The target is an ACT domain-containing protein from an unclassified Marinobacter; the sequence used may represent just one domain. The site spans a helix and the neighboring strands and loops, where hydrophobic side chains and accessible backbone groups lie among charged residues. The binder is a nanobody (VHH).

Target: MSQPTAQEYQIDCQMTSEPAALERLCQVVRVRGFEVTDVNASLRDQQWRIALTVRGSRSVEMLRKQLEKLHTVERVIADAALRVTQRSA

Starting nanobody: QVQLQESGGGSVQAGGSLTLSCAASGYTSSILMTGWFRQAPGKENEGVAAILRSGGSTTYADSVKGRFTISRDNAKDTVYLRMNSLKPEDTAIYYCASLTSDRRTRPLDLYWGQGTQVTVSS

Folding the sequences together gives this model.
């Protein structure tokens, strides 16, 4: 029996584009012990839309809740990353 | 650990061009994204542009789209911001920042340069 099993999640954040928003994002992810394996980002309407692919065995829901507490963060969605065996193009 | 050094700032007249450089050193293989931010006197800091390691995708603030181009030279670990058609409103201190991830030391971190001044006179 494998415990704990690391799983992948996608975390989508809408946040202000100020430097403090990115600083706080990094701090929360680090404290919650997730590895970041990929990042996508776009700037739109003076906001960052940051999508992180994270891997870890701790609670992603707690990560999501901590990110939502940040005053610089408008919206956070956390989904189980598609851990499929299929290959993407 | 990553260190960033900006260069290329200066003064130009409106309509002019400048290219900023952000040279990275240290554990540069950990960099996932490098971006540029700017701070004008009396205004809020804002993101300007970013380039992702994955696929080299780029993104820009609406205020600079079509005028600024971000690019990366992986052999030199240097990110460039080519700024054309400069306006007085672009006057600011420009900072580069890199978002890093290293499984062995730090799962996510953010490193900043010291900033370089860009002044655009009318």

Each chain is numbered sequentially, without an antibody numbering scheme. All structures and effects on binding described here are computed, not measured.

At the outset, the nanobody's CDR3 lies against the target helix from Leu22 to Arg30 and the strand bearing Glu35 and Val36. CDR1 and CDR2 follow that strand from Val39 to Leu43, while the framework covers target Pro19, Leu22 and Trp48. Each step mutates the parent, the best design so far, and is judged against it.

## Step 1: T59I

Thr59 in CDR2 rests on target Ser42 and hydrogen-bonds to the backbone of Leu43. With isoleucine there, the nanobody is predicted to bind much more weakly. Ile59 touches target Ala41 and Ser42, and binder Ala50 leaves target Trp48. Both side chains are β-branched, so the missing hydroxyl and its bond are the likely cause.

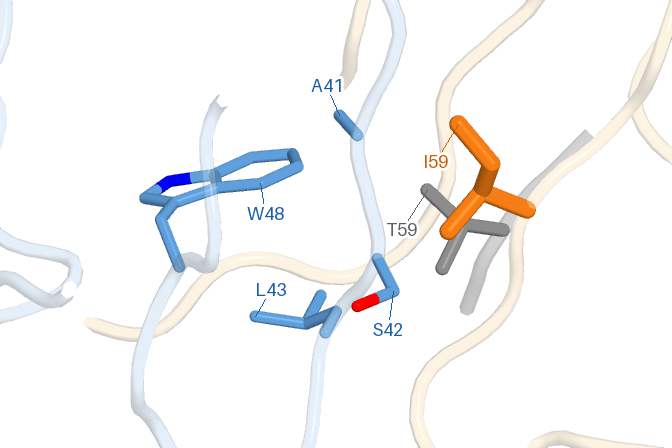
T59I, with the old side chain gray, the new one orange, and target Ala41, Ser42, Leu43 and Trp48 blue. These views use one predicted model apiece and draw its polar contacts as dashes; the text goes by what most predictions agree on, which may be fewer bonds.

## Step 2: S101I/L108V

In CDR3, Ser101 hydrogen-bonds to the backbone of target Val36, while Leu108 contacts target Cys26, Val29 and Val36 and bonds through its backbone to Arg30. The pair is computed to be unfavorable. The nanobody adopts another pose, with Ile101 on target Asp38 and Val108 pairing backbones with Val36. Losing either the hydroxyl or leucine's reach could explain the shift.

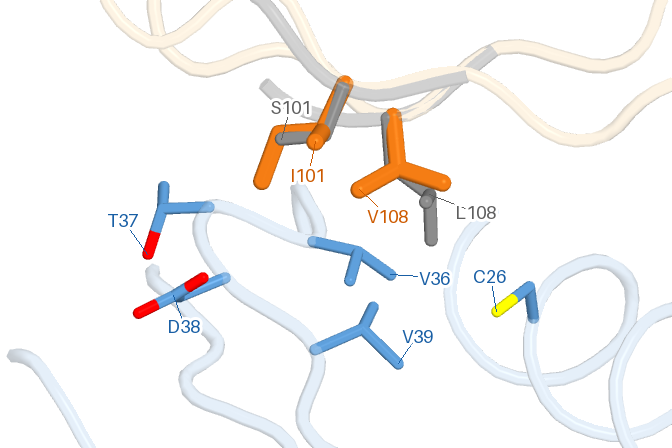
S101I/L108V near target Cys26, Val36 and Asp38, with the parent superimposed on the new pose.

## Step 3: L32I/D109G

Binder Leu32 touches target Val39, and binder Asp109 forms a salt bridge with target Arg30. This variant is predicted to bind far more weakly. Ile32 keeps its partner, whereas Gly109 makes no lasting contact. Glycine may leave Arg30 uncovered and loosen CDR3, although the two mutations cannot be separated.

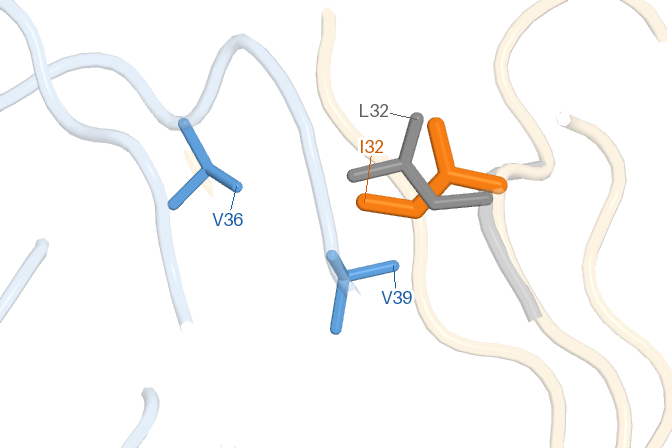
L32I beside target Val36 and Val39.

## Step 4: L52I/S54N

In CDR2, Leu52 lies against target Asn40, and Ser54 grazes target Asp38. The change is computed to be favorable, and both mutations enter the parent. Ile52 and Asn54 have the same partners as before, so the contacts do not explain the gain.

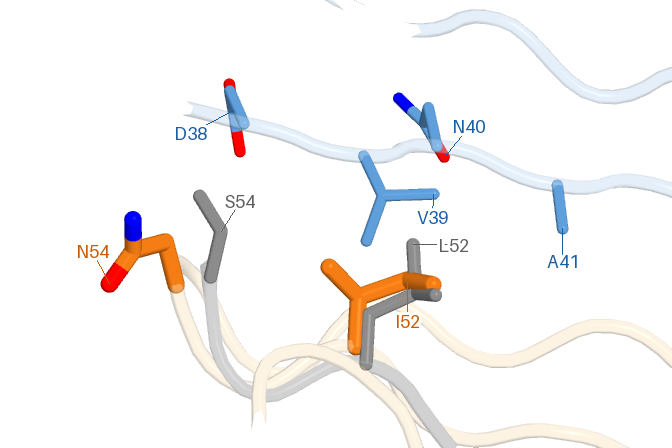
L52I/S54N along target Asp38 to Ala41.

## Step 5: L99F/L110D

Binder Leu99 only brushes target Cys26 and Val39, while binder Leu110 sits on Leu22 and Glu23 of the target helix. The result is computed to be strongly unfavorable. No reliable binding geometry emerges. Aspartate would bring negative charge beside a leucine and a glutamate, and phenylalanine might crowd the interface.

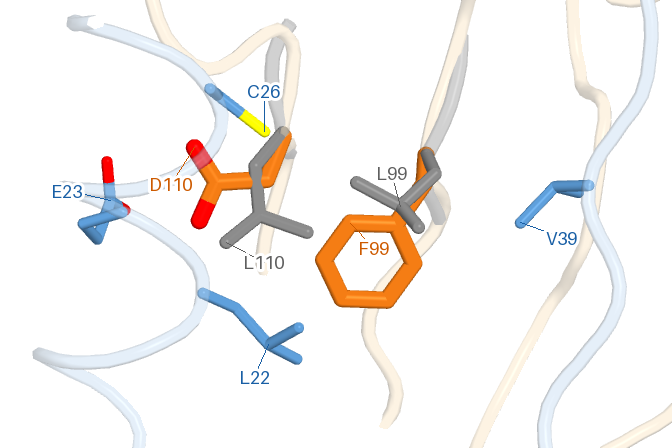
L99F/L110D superimposed on the parent's pose, near target Leu22, Glu23, Cys26 and Val39.

## Step 6: M33I/L108F

Met33 in CDR1 contacts target Ala41, and binder Leu108 occupies a patch formed by target Cys26, Val29, Val36 and Leu52. The mutant is predicted to bind much more weakly. Ile33 adds target Leu22 and Trp48, and Phe108 adds Val39, but framework Phe37 loses its hold on Leu22. The new contacts may come at the expense of the existing fit.

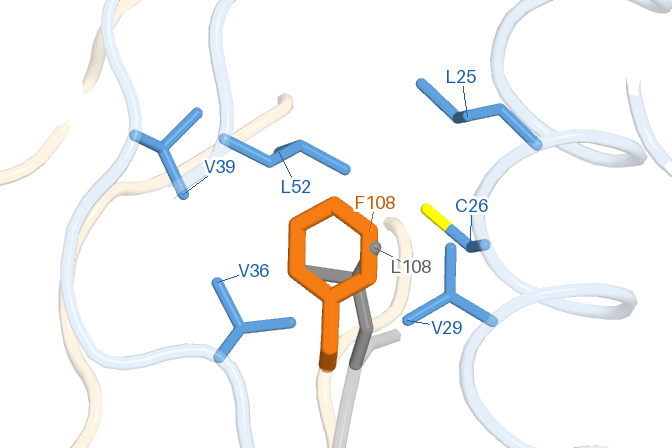
L108F among target Cys26, Val29, Val36, Val39 and Leu52.

## Step 7: P107R

Pro107 in CDR3 leans on target Arg30. The arginine variant is predicted to bind more tightly and becomes the parent. Arg107 stays against Arg30 despite their like charges, and binder Arg106 gains a backbone-to-backbone hydrogen bond with target Val36. Arginine probably helps the loop settle against the target strand.

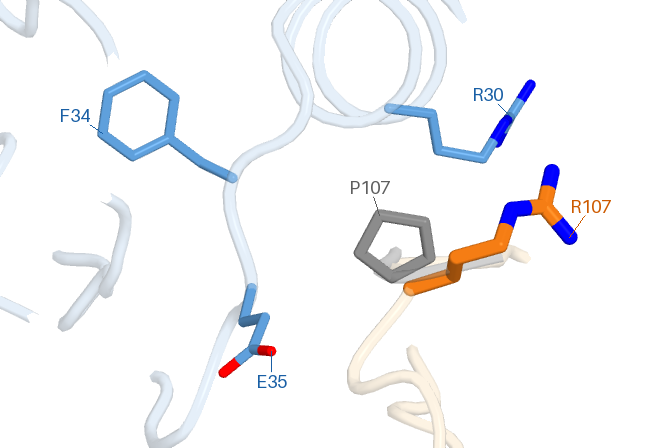
P107R beside target Arg30, Phe34 and Glu35.

## Step 8: A50F

Ala50 in CDR2 touches target Trp48. Enlarging it to phenylalanine is computed to be highly unfavorable. The ring reaches target Leu43 as well as Trp48, but other contacts rearrange: binder Met33, Gly47 and Arg106 lose interactions with target Ala41, Ser17 and Glu35, respectively. This suggests too little room for a large side chain.

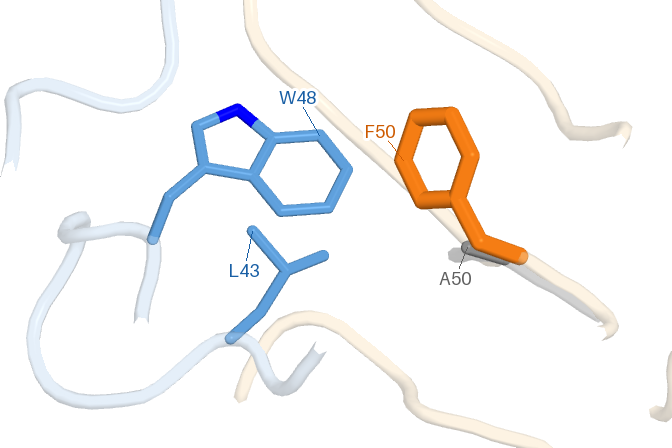
A50F against target Leu43 and Trp48.

## Step 9: S30G/D109Y

Ser30 in CDR1 has no persistent partner, while binder Asp109 retains its salt bridge to target Arg30. Together the mutations are computed to be favorable, and both are carried forward. Gly30 stays unengaged, Tyr109 lies against target Arg30, and binder Arg107 reaches target Gly33 as its charge moves away from Arg30. Aromatic rings pack well on arginine, which may offset the lost ion pair, though glycine could also contribute.

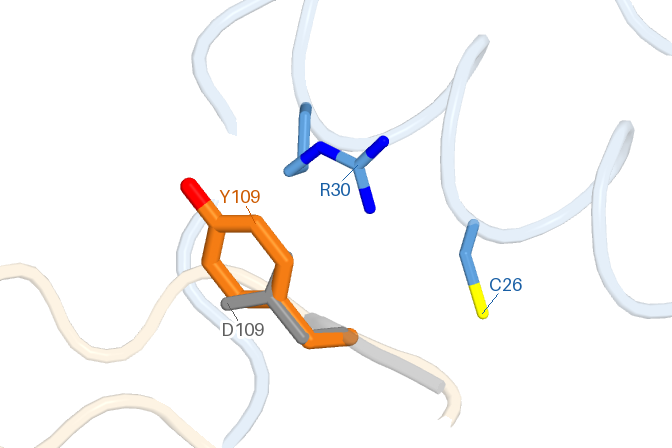
D109Y beside target Cys26 and Arg30.

## Step 10: L108V

Binder Leu108 now contacts target Cys26, Val36 and Leu52. Shortened to valine, it gives a nanobody predicted to bind far more weakly. Val108 touches target Cys26, Val29 and Val36 but misses Leu52, and CDR1 loses contacts with target Thr37, Asp38 and Ala41. Leucine's length and shape appear to help seat the wider interface.

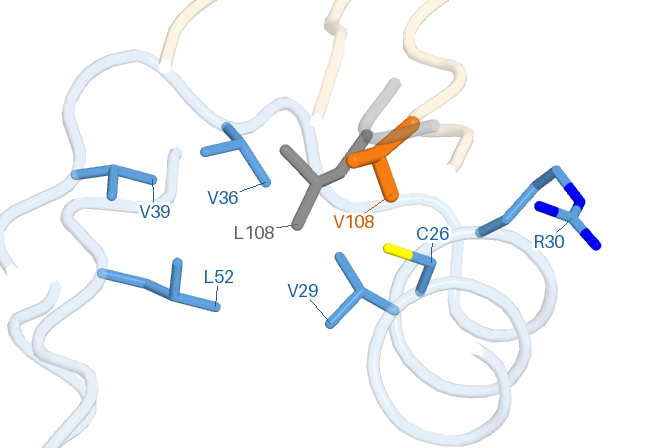
L108V among target Cys26, Val29, Val36 and Leu52.

## Step 11: L99H/S101G

Binder Leu99 skims target Cys26 and Val39, and binder Ser101 bonds to the Val36 backbone. This combination is computed to be strongly unfavorable. The pose changes, leaving both new residues in only marginal contact with target Asp12 and Ile77, outside the original site. Removing a hydrogen bond while making a hydrophobic position polar may unseat CDR3.

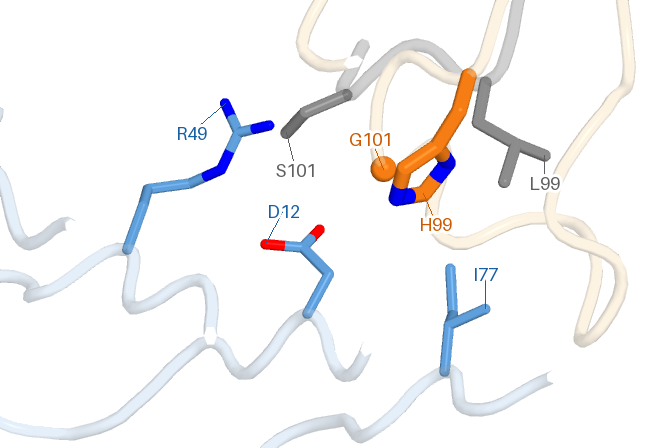
L99H/S101G near target Asp12, Arg49 and Ile77, with the parent superimposed on the new pose.

## Step 12: T105I/R107Q

Binder Thr105 grazes target Glu35; binder Arg107 contacts target Arg30 and Gly33 and hydrogen-bonds to the Arg30 backbone. The variant is predicted to bind more weakly. Ile105 finds no stable partner, and Gln107 keeps only the packing on Arg30. Binder Arg106 loses its backbone bond to target Val36, suggesting that the gain in step 7 involves more than removing proline, although Ile105 clouds the comparison.

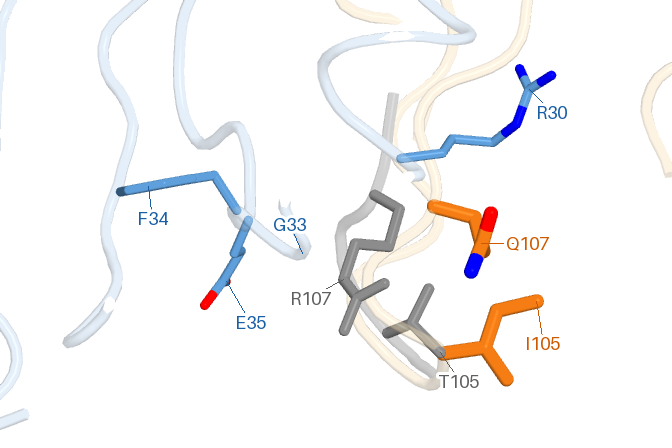
T105I/R107Q beside target Arg30, Gly33 and Glu35.

## Step 13: R106K/L108M

Binder Arg106 forms a salt bridge with target Glu35 and pairs backbones with Val36, while Leu108 fills its hydrophobic patch. These conservative mutations are computed to be very unfavorable. Met108 keeps leucine's partners, but Lys106 merely rests on Glu35, and CDR1 loses contacts. The lost polar interactions are a plausible cause, with methionine's flexibility another.

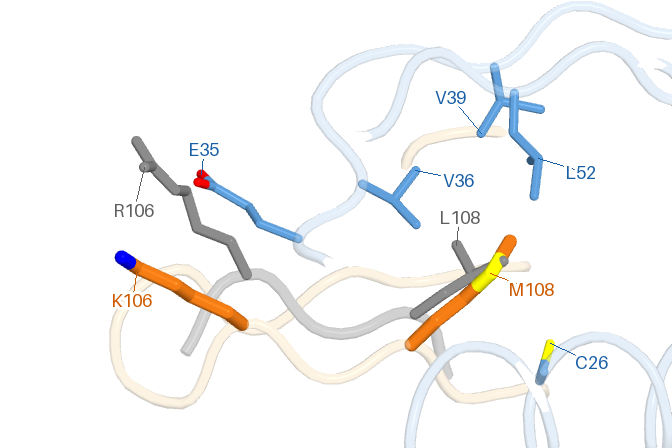
R106K/L108M near target Cys26, Glu35, Val36 and Leu52.

## Step 14: L99I/L108F

Binder Leu99 lightly touches target Cys26 and Val39, beside the patch held by Leu108. The double mutant is predicted to bind much more weakly. It cannot be placed on the target with confidence, so no new contacts can be assigned. As in step 6, phenylalanine may be too bulky, but neither step isolates it.

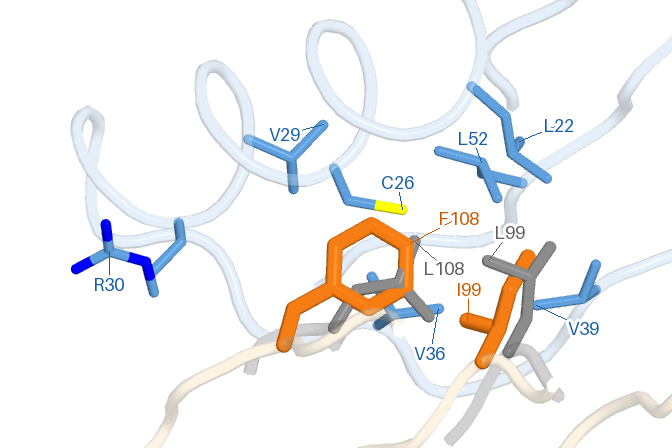
L99I/L108F with target Cys26, Val36, Val39 and Leu52.

## Step 15: T59I

In the current parent, Thr59 still contacts target Ser42 and bonds to the Leu43 backbone. Isoleucine is computed to be unfavorable here too, by a smaller margin than in step 1. Ile59 spreads over target Ala41, Ser42, Leu43 and Trp48, while binder Met33 and Phe37 both lose Trp48. The added packing apparently cannot repay the lost hydrogen bond and disturbed neighbors.

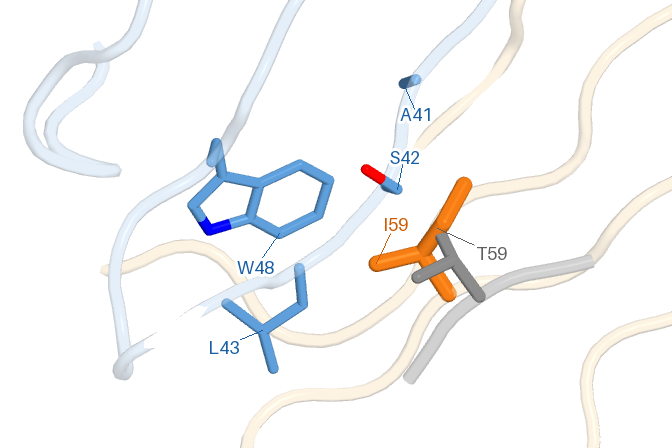
T59I among target Ala41, Ser42, Leu43 and Trp48.

## Step 16: R106Y/L108Q

Binder Arg106 engages target Glu35 and Val36, and binder Leu108 covers target Cys26, Val36 and Leu52. Replacing both is computed to be strongly unfavorable. The nanobody's placement becomes uncertain. Likely reasons are that tyrosine cannot form the salt bridge and that glutamine brings a polar amide to a nonpolar patch.

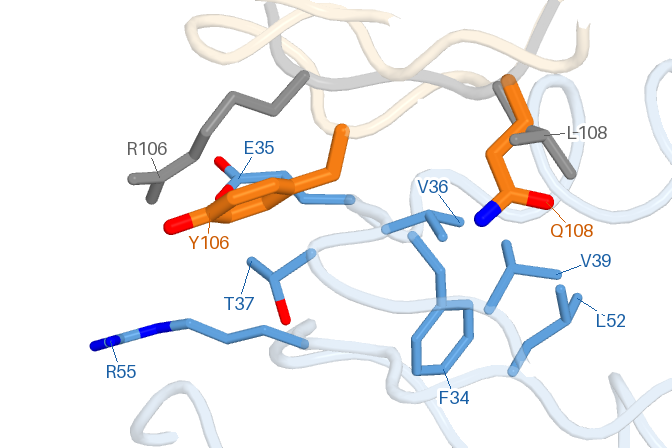
R106Y/L108Q superimposed on the parent's pose, near target Glu35, Val36 and Leu52.

## Step 17: L32R/S57K

Leu32 in CDR1 lies across target Thr37, Asp38 and Val39, while Ser57 in CDR2 just reaches target Asn40. The resulting nanobody is predicted to bind far more weakly. Arg32 keeps Val39 and bonds to the Thr37 backbone, but makes no salt bridge with Asp38; Lys57 remains peripheral. Reduced packing and uncompensated positive charge may both be responsible.

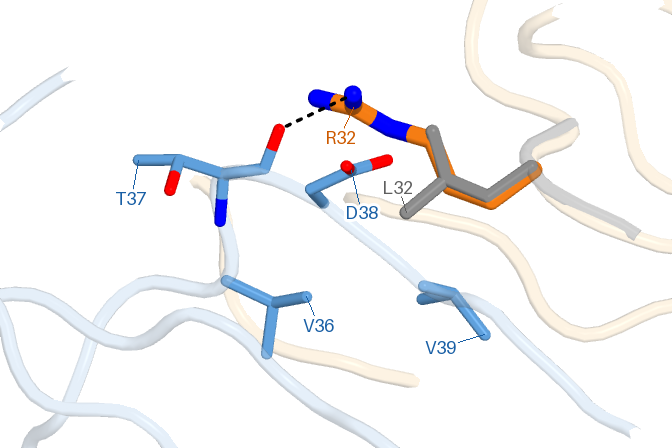
L32R along target Val36 to Val39.

## The resulting design

The best design, from step 9, carries S30G/L52I/S54N/P107R/D109Y and is predicted to bind much more tightly than the starting nanobody.

Final nanobody: QVQLQESGGGSVQAGGSLTLSCAASGYTSGILMTGWFRQAPGKENEGVAAIIRNGGSTTYADSVKGRFTISRDNAKDTVYLRMNSLKPEDTAIYYCASLTSDRRTRRLYLYWGQGTQVTVSS

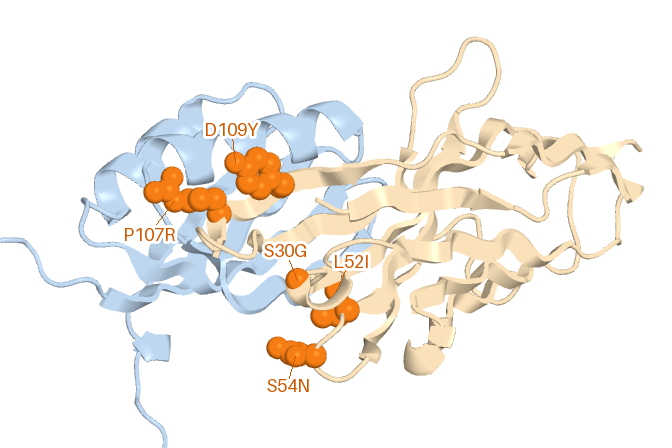
The final complex, with the target pale blue, the nanobody pale orange and the mutated side chains as orange spheres.

## What the target asks of a binder

The predictions favor a CDR3 that bridges helix and strand. Its hydrophobic center is Leu108, on target Cys26, Val36 and Leu52. Valine alone is computed to be strongly unfavorable there, and no paired replacement improves on leucine. Around it, the preferred binder has Arg106 engaging target Glu35 and the Val36 backbone, Ser101 bonding to that same backbone, Arg107 and aromatic Tyr109 against target Arg30, and nonpolar Leu99 and Leu110 near the helix. Apart from Arg107, these surrounding preferences rest on paired mutations.

Farther along the strand, the favored binder places hydrophobic Leu32, Met33 and Ile52 over target Thr37 to Ala41. Asn54 hydrogen-bonds to target Asp38 in the final model, and Thr59 offers a hydroxyl to the target's Leu43 backbone. Binder position 50 is best kept small opposite target Trp48, while framework Phe37 and Trp112 cover target Pro19, Leu22 and Trp48.

The predictions argue against trading backbone-binding hydroxyls for hydrocarbon, adding bulk where the fit is already close, and putting polar or charged groups in place of the interface leucines. They favor a precise fit that preserves neighboring interactions over simply adding contacts.